The target is the thiamine biosynthesis protein ThiS from an unclassified Rheinheimera, a small sulfur carrier. The binder is an antibody Fv. Its residues are marked heavy or light and numbered sequentially along each chain, and residues without a chain label belong to the target.

Target sequence: MHGHQIIELTVNQQPFVIEAKATVAALLTAWSGEPDGQLKVAVALNQQVLPRKKWSTQQLQHQDELLIFNLVAGG

Starting design: VH: EVQLVESGGGLVQPGGSLRLSCAASEFTISEYMMSWVRQAPGKGLEWVSVISVDDLTAYADSVKGRFTISRDSSKNTLYLQMNSLRAEDTAVYYCARLGLQMSYAYWGQGTLVTVSS VL: DIQMTQPPSPLFASVGDRVTITCRASQSIGKFLAWYQQKPGKAPKLLIYKASTLQSGVPSRFSGSGSETEFTLTISSLQPDDFATYYCQQVYLPHATFGQGTKVEIK

The two are predicted to dock like this:
């Protein structure tokens, strides 16, 4: 990892790579394959709950820890 | 310091309704995910419902369509509205605050719901 | 749904014993597993989260290990206060299912 163009972080304790300065919204879209607006999930970044209203502005950093909890009842 | 106190349990006939309350102190209830967990007498723990900070909800299949989780931030209180109650809903109902690690670090002492004719 | 399986209760043990309680998930849950202790008439108490991280205030004789589908709670030297029922819980999905519990009873 070279840090300035690509960052590595974890999503649900699994390694994930993404472009530097990507937002949480961008990560959620890449991770799920769906627009983040259709996701029924709760998100925590570095042990802080992140409300949906902050997903499009919160940038990710190298070695961040992201936890995504699917809240769809049928699952 | 952090405290959760459930109330609203009691004896109810099948088909009846109850609303459980969980009063929170020393933290703001809207800032945390909250859950209800029940335990039938002599049985294990059963997850019932969860509400996210964005008010997204999820329910166990056994209660879906009959129970509704909600909260009132002005009263710092979590609720469980239970309709169409059945004998198998008899249990002690706990509220719990989810930690950031998805674990349940804080629990109330529970309130007993008995569904019997 | 993810099924959490604990061996049947009770598990008989004596003070001073090393006690091992297992928990198996029906599918991989990474390290999204918690352990709870419960005594009669009391709410559950969190012992371990993220499979192996000790909750603050929990004695160091408790430890957790495992990942994916197989998990273990270990009490290195059983104390009188440790006779209780132990539950594992997956927190990987919103249906945060519990194991059936393993009751540790005096031998």
């Amino acid at each position: 990892m070279h840090g300035h163009q690509i960052i590595e972080l974890t999503v649900n304790q699994q390694p994930f790579v993404i472009e530097a300065k990507a937002t949480v919204a961008a990560l959620l879209t890449a991770w799920s394959g769906e627009p983040d607006g259709q996701l029924k999930v709760a998100v925590a970044l570095n042990q802080q709950v992140l409300p949906r209203k902050k997903w499009s502005t919160q940038q990710l950093q190298h070695q961040d820890e992201l936890l995504i909890f699917n809240l769809v009842a049928g699952g | 310091e952090v405290q959760l106190v459930e109330s609203g349990g009691g004896l109810v006939q099948p088909g009846g309704s109850l609303r459980l309350s969980c009063a929170a102190s020393e933290f703001t209830i809207s800032e945390y995910m909250m859950s209800w967990v029940r335990q039938a007498p002599g049985k294990g723990l059963e997850w019932v419902s969860v509400i996210s900070v964005d008010d997204l909800t999820a329910y166990a299949d056994s209660v879906k369509g009959r129970f509704t989780i909600s909260r009132d931030s002005s009263k710092n209180t979590l609720y469980l509205q239970m309709n169409s109650l059945r004998a198998e809903d008899t249990a002690v109902y706990y509220c719990a605050r989810l930690g950031l690690q998805m674990s349940y670090a804080y629990w109330g002492q529970g309130t007993l719901v008995t569904v019997s004719s | 749904d993810i099924q959490m399986t604990q061996p049947p209760s009770p598990l008989f043990a004596s003070v001073g014993d090393r006690v091992t309680i297992t928990c198996r998930a029906s599918q991989s849950i990474g390290k999204f597993l918690a352990w709870y202790q419960q005594k009669p008439g009391k709410a559950p108490k969190l012992l371990i989260y993220k499979a192996s991280t000790l909750q603050s205030g929990v004695p160091s004789r408790f430890s957790g290990s495992g990942s994916e589908t197989e998990f273990t709670l270990t009490i290195s030297s059983l104390q009188p206060d440790d006779f209780a029922t132990y539950y594992c819980q997956q927190v990987y999905l919103p249906h945060a299912t519990f194991g059936q519990g393993t009751k540790v009873e005096i031998k």

The site comprises strand residues including Ala42, Ala44, Leu67, Phe69 and Asn70, loop residues including Asn12, Gln13, Glu65 and Leu71, and helical Arg52. All structures and binding effects here were computed, not measured in a laboratory.

## Variant 1: heavy 54

Heavy Asp54, in CDR-H2, was changed to Glu. The starting design had no reliably modelled position on the target, so none of its residues had assignable contacts. The variant was dropped, as it was predicted to bind worse. The edit lengthened the side chain and kept its charge, but the placement stayed uncertain and offered no explanation.

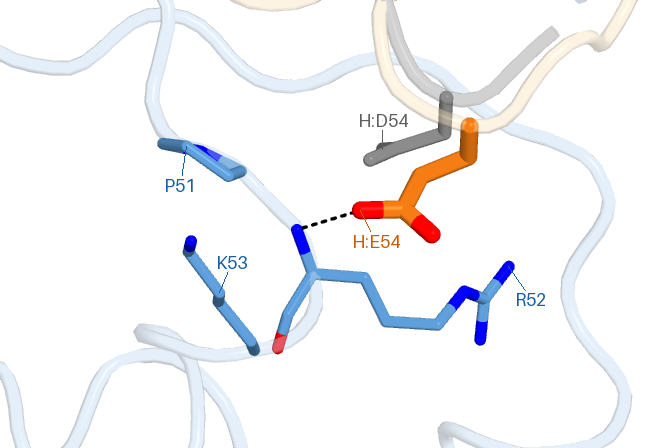
Heavy Asp54 to Glu near target Pro51, Arg52 and Lys53, with the old side chain gray, the new one orange and target residues blue. Only one of the repeated predictions is pictured each time, with dashes for its possible hydrogen bonds; only those that persist from model to model count as bonds in the text.

## Variant 2: heavy 54, light 94

Heavy Asp54 to Ser removed a charge, and light Pro94 to His put a larger, polar residue in CDR-L3. Predicted affinity decreased relative to the start. Without a dependable complex, the loss could not be traced to either edit.

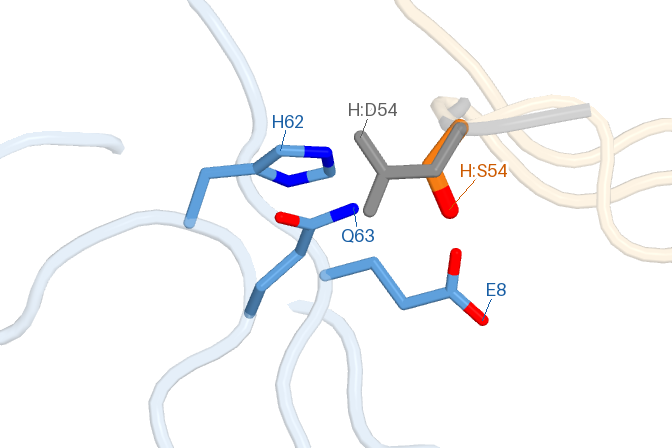
Heavy Asp54 to Ser near target Glu8, His62 and Gln63, with the old binder overlaid on the new pose.

## Variant 3: heavy 100, light 32, 50 and 94

Heavy Leu100 to Ile was combined with light Phe32 to Tyr, Lys50 to Val and Pro94 to Val. The net result was poorer predicted binding than at the start. The edits added β-branched side chains and a hydroxyl and removed a positive charge, but no trustworthy contacts emerged.

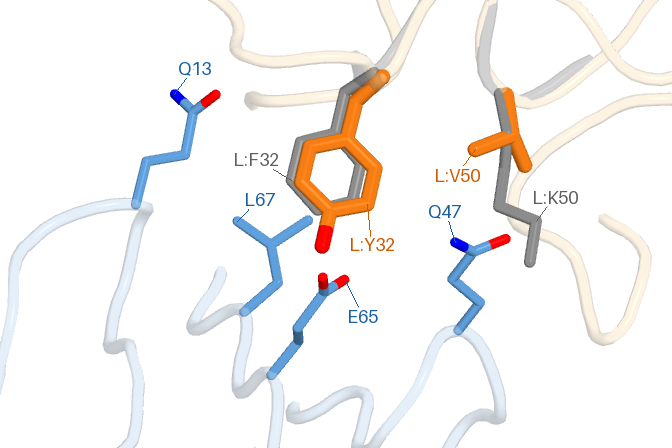
Light Phe32 to Tyr and Lys50 to Val near target Gln13, Gln47, Glu65 and Leu67, with the old binder overlaid on the new pose.

## Variant 4: heavy 98, 100 and 102, light 55

Heavy Leu98 to Trp, Leu100 to Gln and Met102 to Leu reshaped CDR-H3, alongside light Gln55 to Glu. Against the starting design, the prediction was worse. The binding mode remained unresolved, leaving the cause unknown.

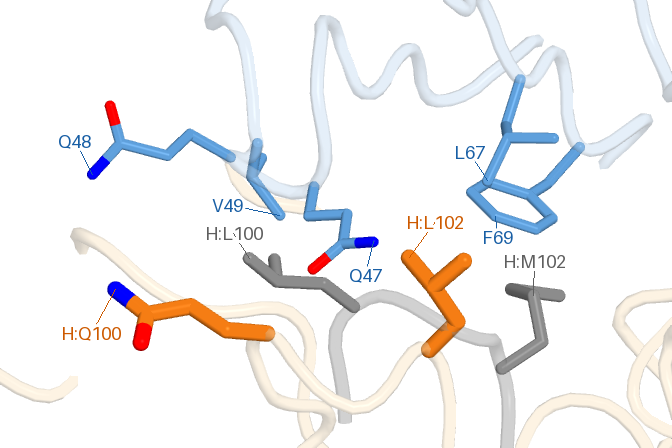
Heavy Met102 to Leu and Leu100 to Gln near target Gln47, Gln48, Val49, Leu67 and Phe69.

## Variant 5: heavy 33, 58 and 100, light 94

The edits were heavy Met33 to Thr, Ala58 to Phe and Leu100 to Met, with light Pro94 to Val. Predicted to bind worse than the start, this variant was dropped. It too lacked a credible placement from which to infer a reason.

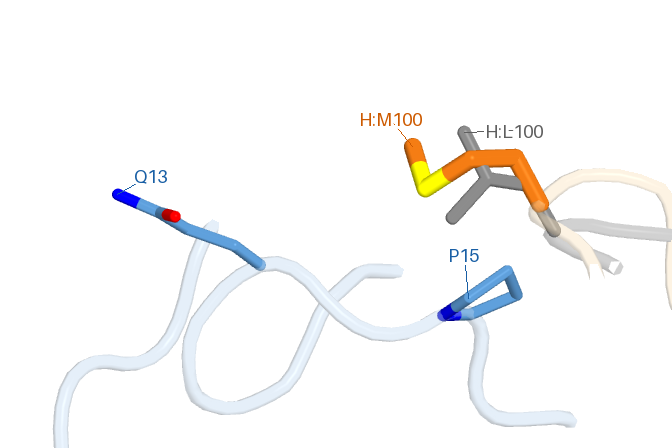
Heavy Leu100 to Met near target Gln13 and Pro15, with the old binder overlaid on the new pose.

## Variant 6: heavy 52 and 102

Heavy Ser52 to Asp in CDR-H2 was paired with heavy Met102 to Phe in CDR-H3, again in the starting design. Predicted affinity increased, and this became the best design so far.

A well-defined complex appeared, with heavy Asp52 against Leu71 and heavy Phe102 on Ala44, Leu67 and Phe69. A rigid aromatic ring plausibly covered this nonpolar strand surface better than flexible methionine, although neither edit was tested alone.

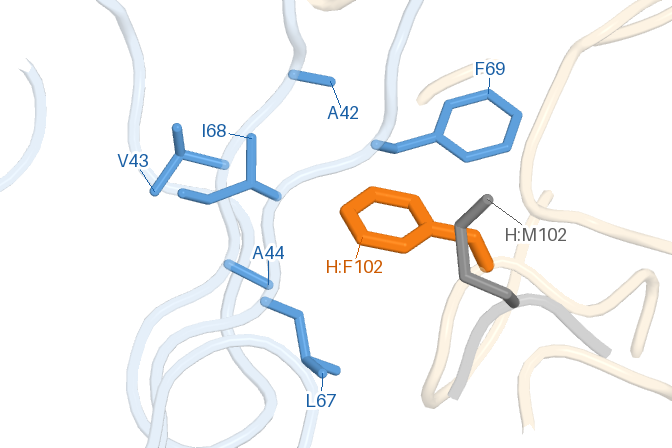
Heavy Met102 to Phe near target Ala42, Ala44, Leu67 and Phe69.

## Variant 7: light 94

Light Pro94, which now rested against Leu71, was changed to Leu. The result was much poorer predicted binding, and the edit was discarded. The complex was no longer well defined, possibly because leucine was too bulky for the space beside the target.

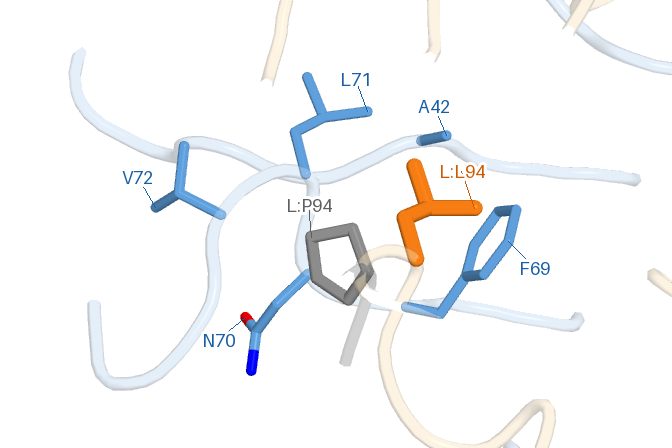
Light Pro94 to Leu near target Ala42, Phe69, Asn70, Leu71 and Val72.

## Variant 8: light 94

The same light Pro94, in contact with Leu71, was changed to Ala. Compared with variant 6, predicted binding was better, and the edit was carried forward.

Light Ala94 contacted Phe69 and Leu71 and formed a backbone-to-backbone hydrogen bond with Asn70. Alanine has the backbone NH that proline lacks, and unlike leucine it was probably small enough to let the backbones meet. Elsewhere, heavy Gln101 gained a hydrogen bond to Gln13, while heavy Tyr59 lost its packing against Gly75 and light Lys31 its packing against Gln13.

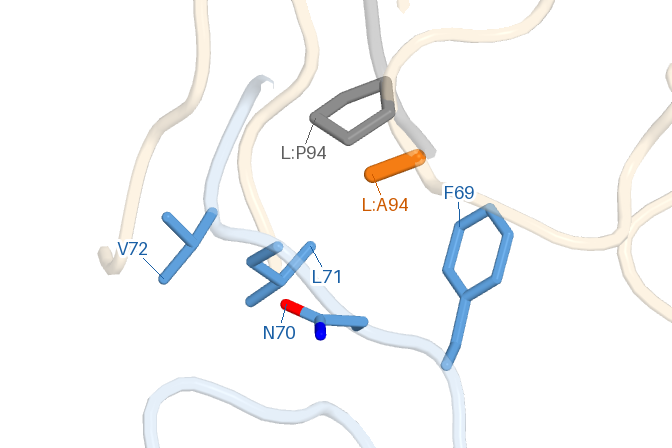
Light Pro94 to Ala near target Phe69, Asn70, Leu71 and Val72.

## Variant 9: heavy 52, light 92

Heavy Asp52, lying against Leu71, was changed to Gln, and light Tyr92, which grazed Phe69, to Gly. The variant was predicted to bind far worse than variant 8 and was dropped. No stable arrangement was found. The longer glutamine may have fitted poorly, or glycine may have loosened CDR-L3.

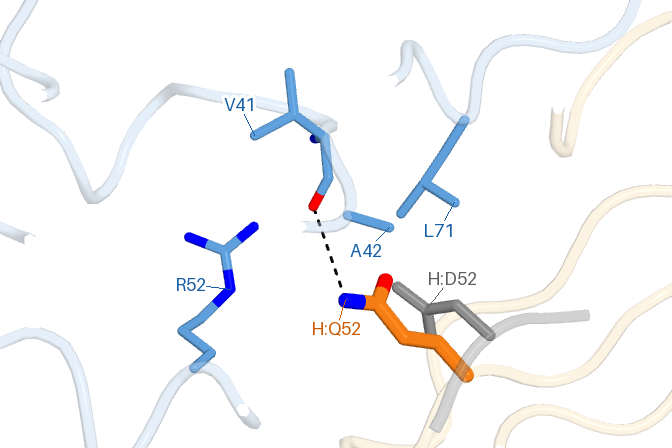
Heavy Asp52 to Gln near target Val41, Ala42, Arg52 and Leu71.

## Variant 10: heavy 102, light 31, 32 and 55

Heavy Phe102 to Tyr was combined with light Lys31 to Ser, Phe32 to Met and Gln55 to Glu. Heavy Phe102 had lain on Leu67 and Phe69. In the light chain, the Lys31 backbone had hydrogen-bonded to Gln13, Phe32 had covered Asn12, Gln13 and Leu67, and Gln55 had made no lasting contact. Predicted affinity decreased, so variant 8 was retained.

Heavy Tyr102 kept the packing and added hydrogen bonds to the backbone of Ala42, Ala44 and Leu67. Light Ser31 bonded to Gln13, and light Glu55 stayed clear of the target. However, light Met32 reached only Asn12, and heavy Gln101 lost its hydrogen bonds to Gln13 and Glu65. These losses, and perhaps the cost of burying a hydroxyl, may have outweighed the new bonds.

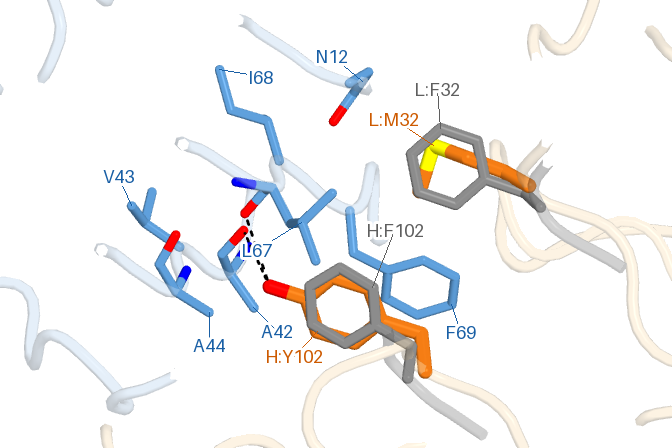
Heavy Phe102 to Tyr and light Phe32 to Met near target Asn12, Ala42, Ala44, Leu67 and Phe69.

## Variant 11: light 93

Light Leu93, which only brushed Phe69 and Asn70, was changed to Asn. The outcome was greatly improved predicted binding, making this the best design so far. Light Asn93 settled against Asn70. A compact amide probably suited this polar neighbour better than a poorly buried leucine, though that modest contact change does not fully explain so large a gain.

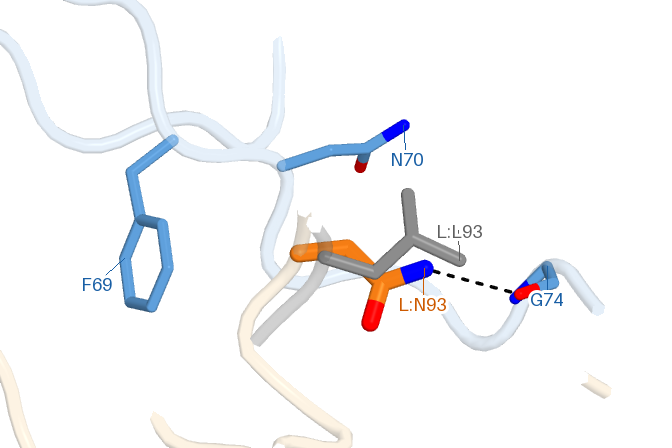
Light Leu93 to Asn near target Phe69, Asn70 and Gly74.

## Variant 12: heavy 31

Heavy Glu31, a CDR-H1 residue with no persistent target contact, was changed to Asp. Predicted binding was about equivalent to that of variant 11, which remained the reference. Heavy Asp31 only skimmed Val49, and exchanging one acid for another at the rim probably mattered little.

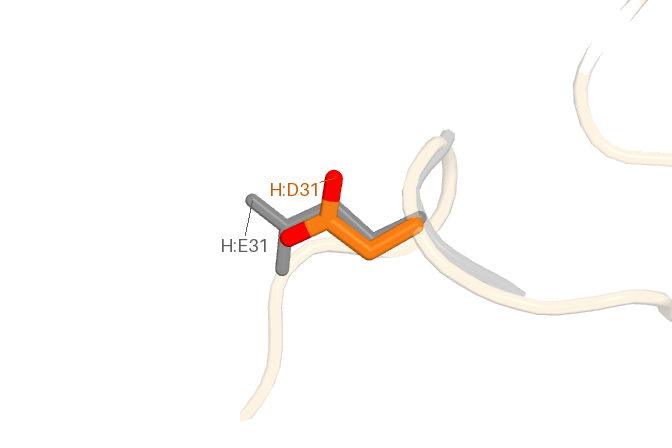
Heavy Glu31 to Asp, with no target residue near enough to draw.

## Variant 13: heavy 31, 98 and 104, light 91

Heavy Glu31 to Asp, Leu98 to Tyr and Tyr104 to Phe were combined with light Val91 to Thr. Heavy Leu98 had rested on Phe69, light Val91 had grazed it, and the other two had no lasting contact. The variant was predicted to bind better than variant 11, and all four edits were kept.

Heavy Tyr98 lay against Phe69, light Thr91 still grazed it, and heavy Asp31 and Phe104 stayed off the target. Heavy Phe102 regained contact with Ala44, while heavy Gln101 lost its packing against Leu67. Aromatic packing around Phe69 may have helped, but the gain could not be assigned to one edit.

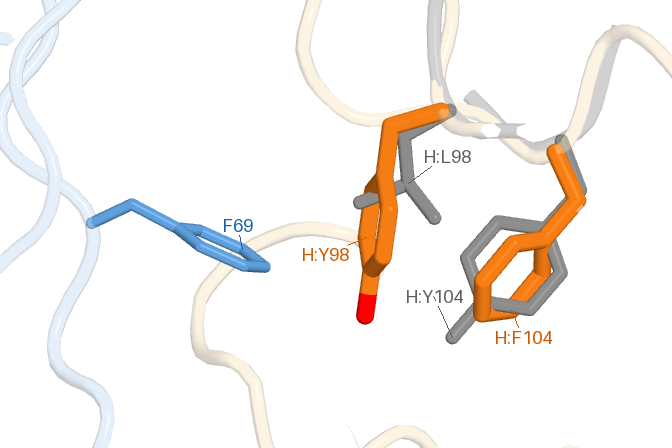
Heavy Leu98 to Tyr and Tyr104 to Phe, with target Phe69.

## Variant 14: heavy 52 and 58, light 32 and 50

The edits were heavy Asp52 to Ile and Ala58 to Gly, with light Phe32 to Tyr and Lys50 to Ile. Both heavy residues had contacted Leu71. Light Phe32 had covered Asn12, Gln13 and Leu67, and light Lys50 had lain against Gln13 and formed a salt bridge with Glu65.

Predicted affinity fell sharply, and variant 13 was retained. The placement became unreliable. Isoleucine cannot form the salt bridge and glycine offers Leu71 no side chain, but any of the edits could have contributed.

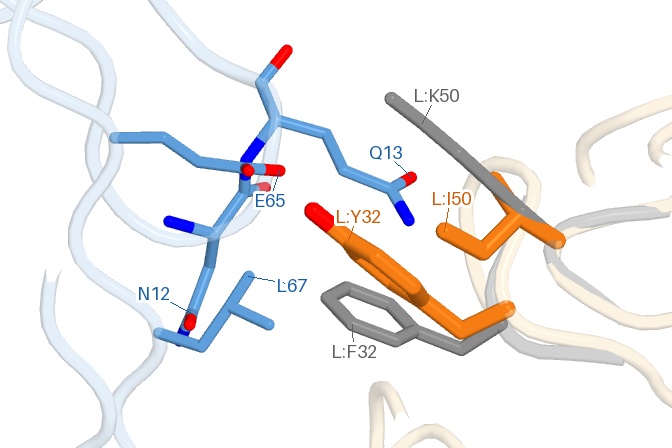
Light Phe32 to Tyr and Lys50 to Ile near target Asn12, Gln13, Glu65 and Leu67, with the variant overlaid on the earlier design's pose.

## Variant 15: heavy 102, light 32

Heavy Phe102, seated on Ala44, Leu67 and Phe69, was changed to Ile, and light Phe32, on Asn12, Gln13 and Leu67, to Tyr. The result was far poorer predicted binding, and the edits were discarded. No dependable complex remained. Isoleucine may have covered the patch less well than a flat ring, or the added hydroxyl may have crowded the interface.

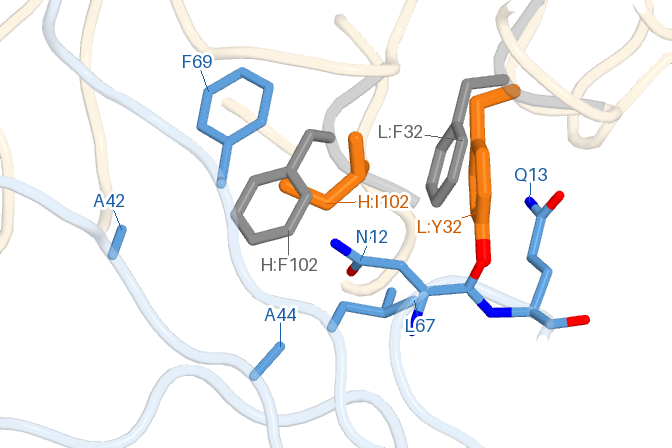
Heavy Phe102 to Ile and light Phe32 to Tyr near target Asn12, Gln13, Ala44, Leu67 and Phe69, with the variant overlaid on the earlier design's pose.

## What the predictions favor

Variant 13 was the best design overall, with a confidently modelled interface and far better predicted binding than the start.

Final design: VH: EVQLVESGGGLVQPGGSLRLSCAASEFTISDYMMSWVRQAPGKGLEWVSVIDVDDLTAYADSVKGRFTISRDSSKNTLYLQMNSLRAEDTAVYYCARYGLQFSFAYWGQGTLVTVSS VL: DIQMTQPPSPLFASVGDRVTITCRASQSIGKFLAWYQQKPGKAPKLLIYKASTLQSGVPSRFSGSGSETEFTLTISSLQPDDFATYYCQQTYNAHATFGQGTKVEIK

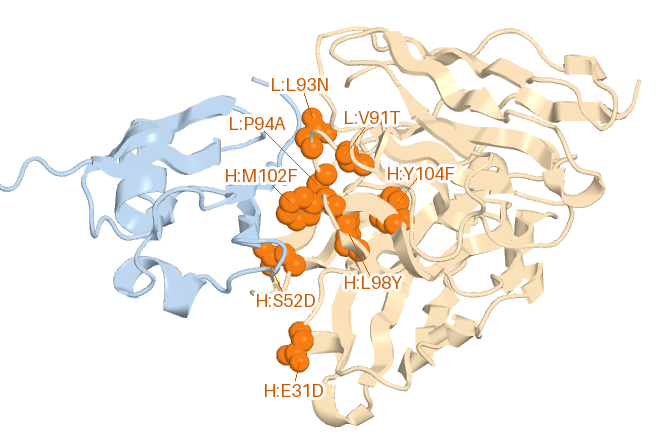
The final complex, with the target pale blue, the binder pale orange and side chains that differ from the start as orange spheres.

The predictions favored nonpolar cover for Ala42, Ala44, Leu67 and Phe69, supplied by heavy Phe102, Tyr98 and Met33 and light Phe32. Along Asn70 to Ala73, they favored a close-fitting CDR-L3, with polar light Asn93, small light Ala94 bonding through its backbone, and light His95 hydrogen-bonding to the target backbone. Heavy Asp52, Leu56 and Ala58 surrounded Leu71. At the polar edges, light Lys50 paired with Glu65, heavy Gln101 bonded to Gln13 and Glu65, and heavy Asp54 bonded to the Arg52 backbone.

The clearest feature to avoid was bulk at light 94. Replacing heavy Asp52 or Phe102, or light Phe32 or Lys50, was also disfavored, though only ever in combination with other edits. Added hydrogen bonds did not ensure better predicted binding when existing contacts were lost.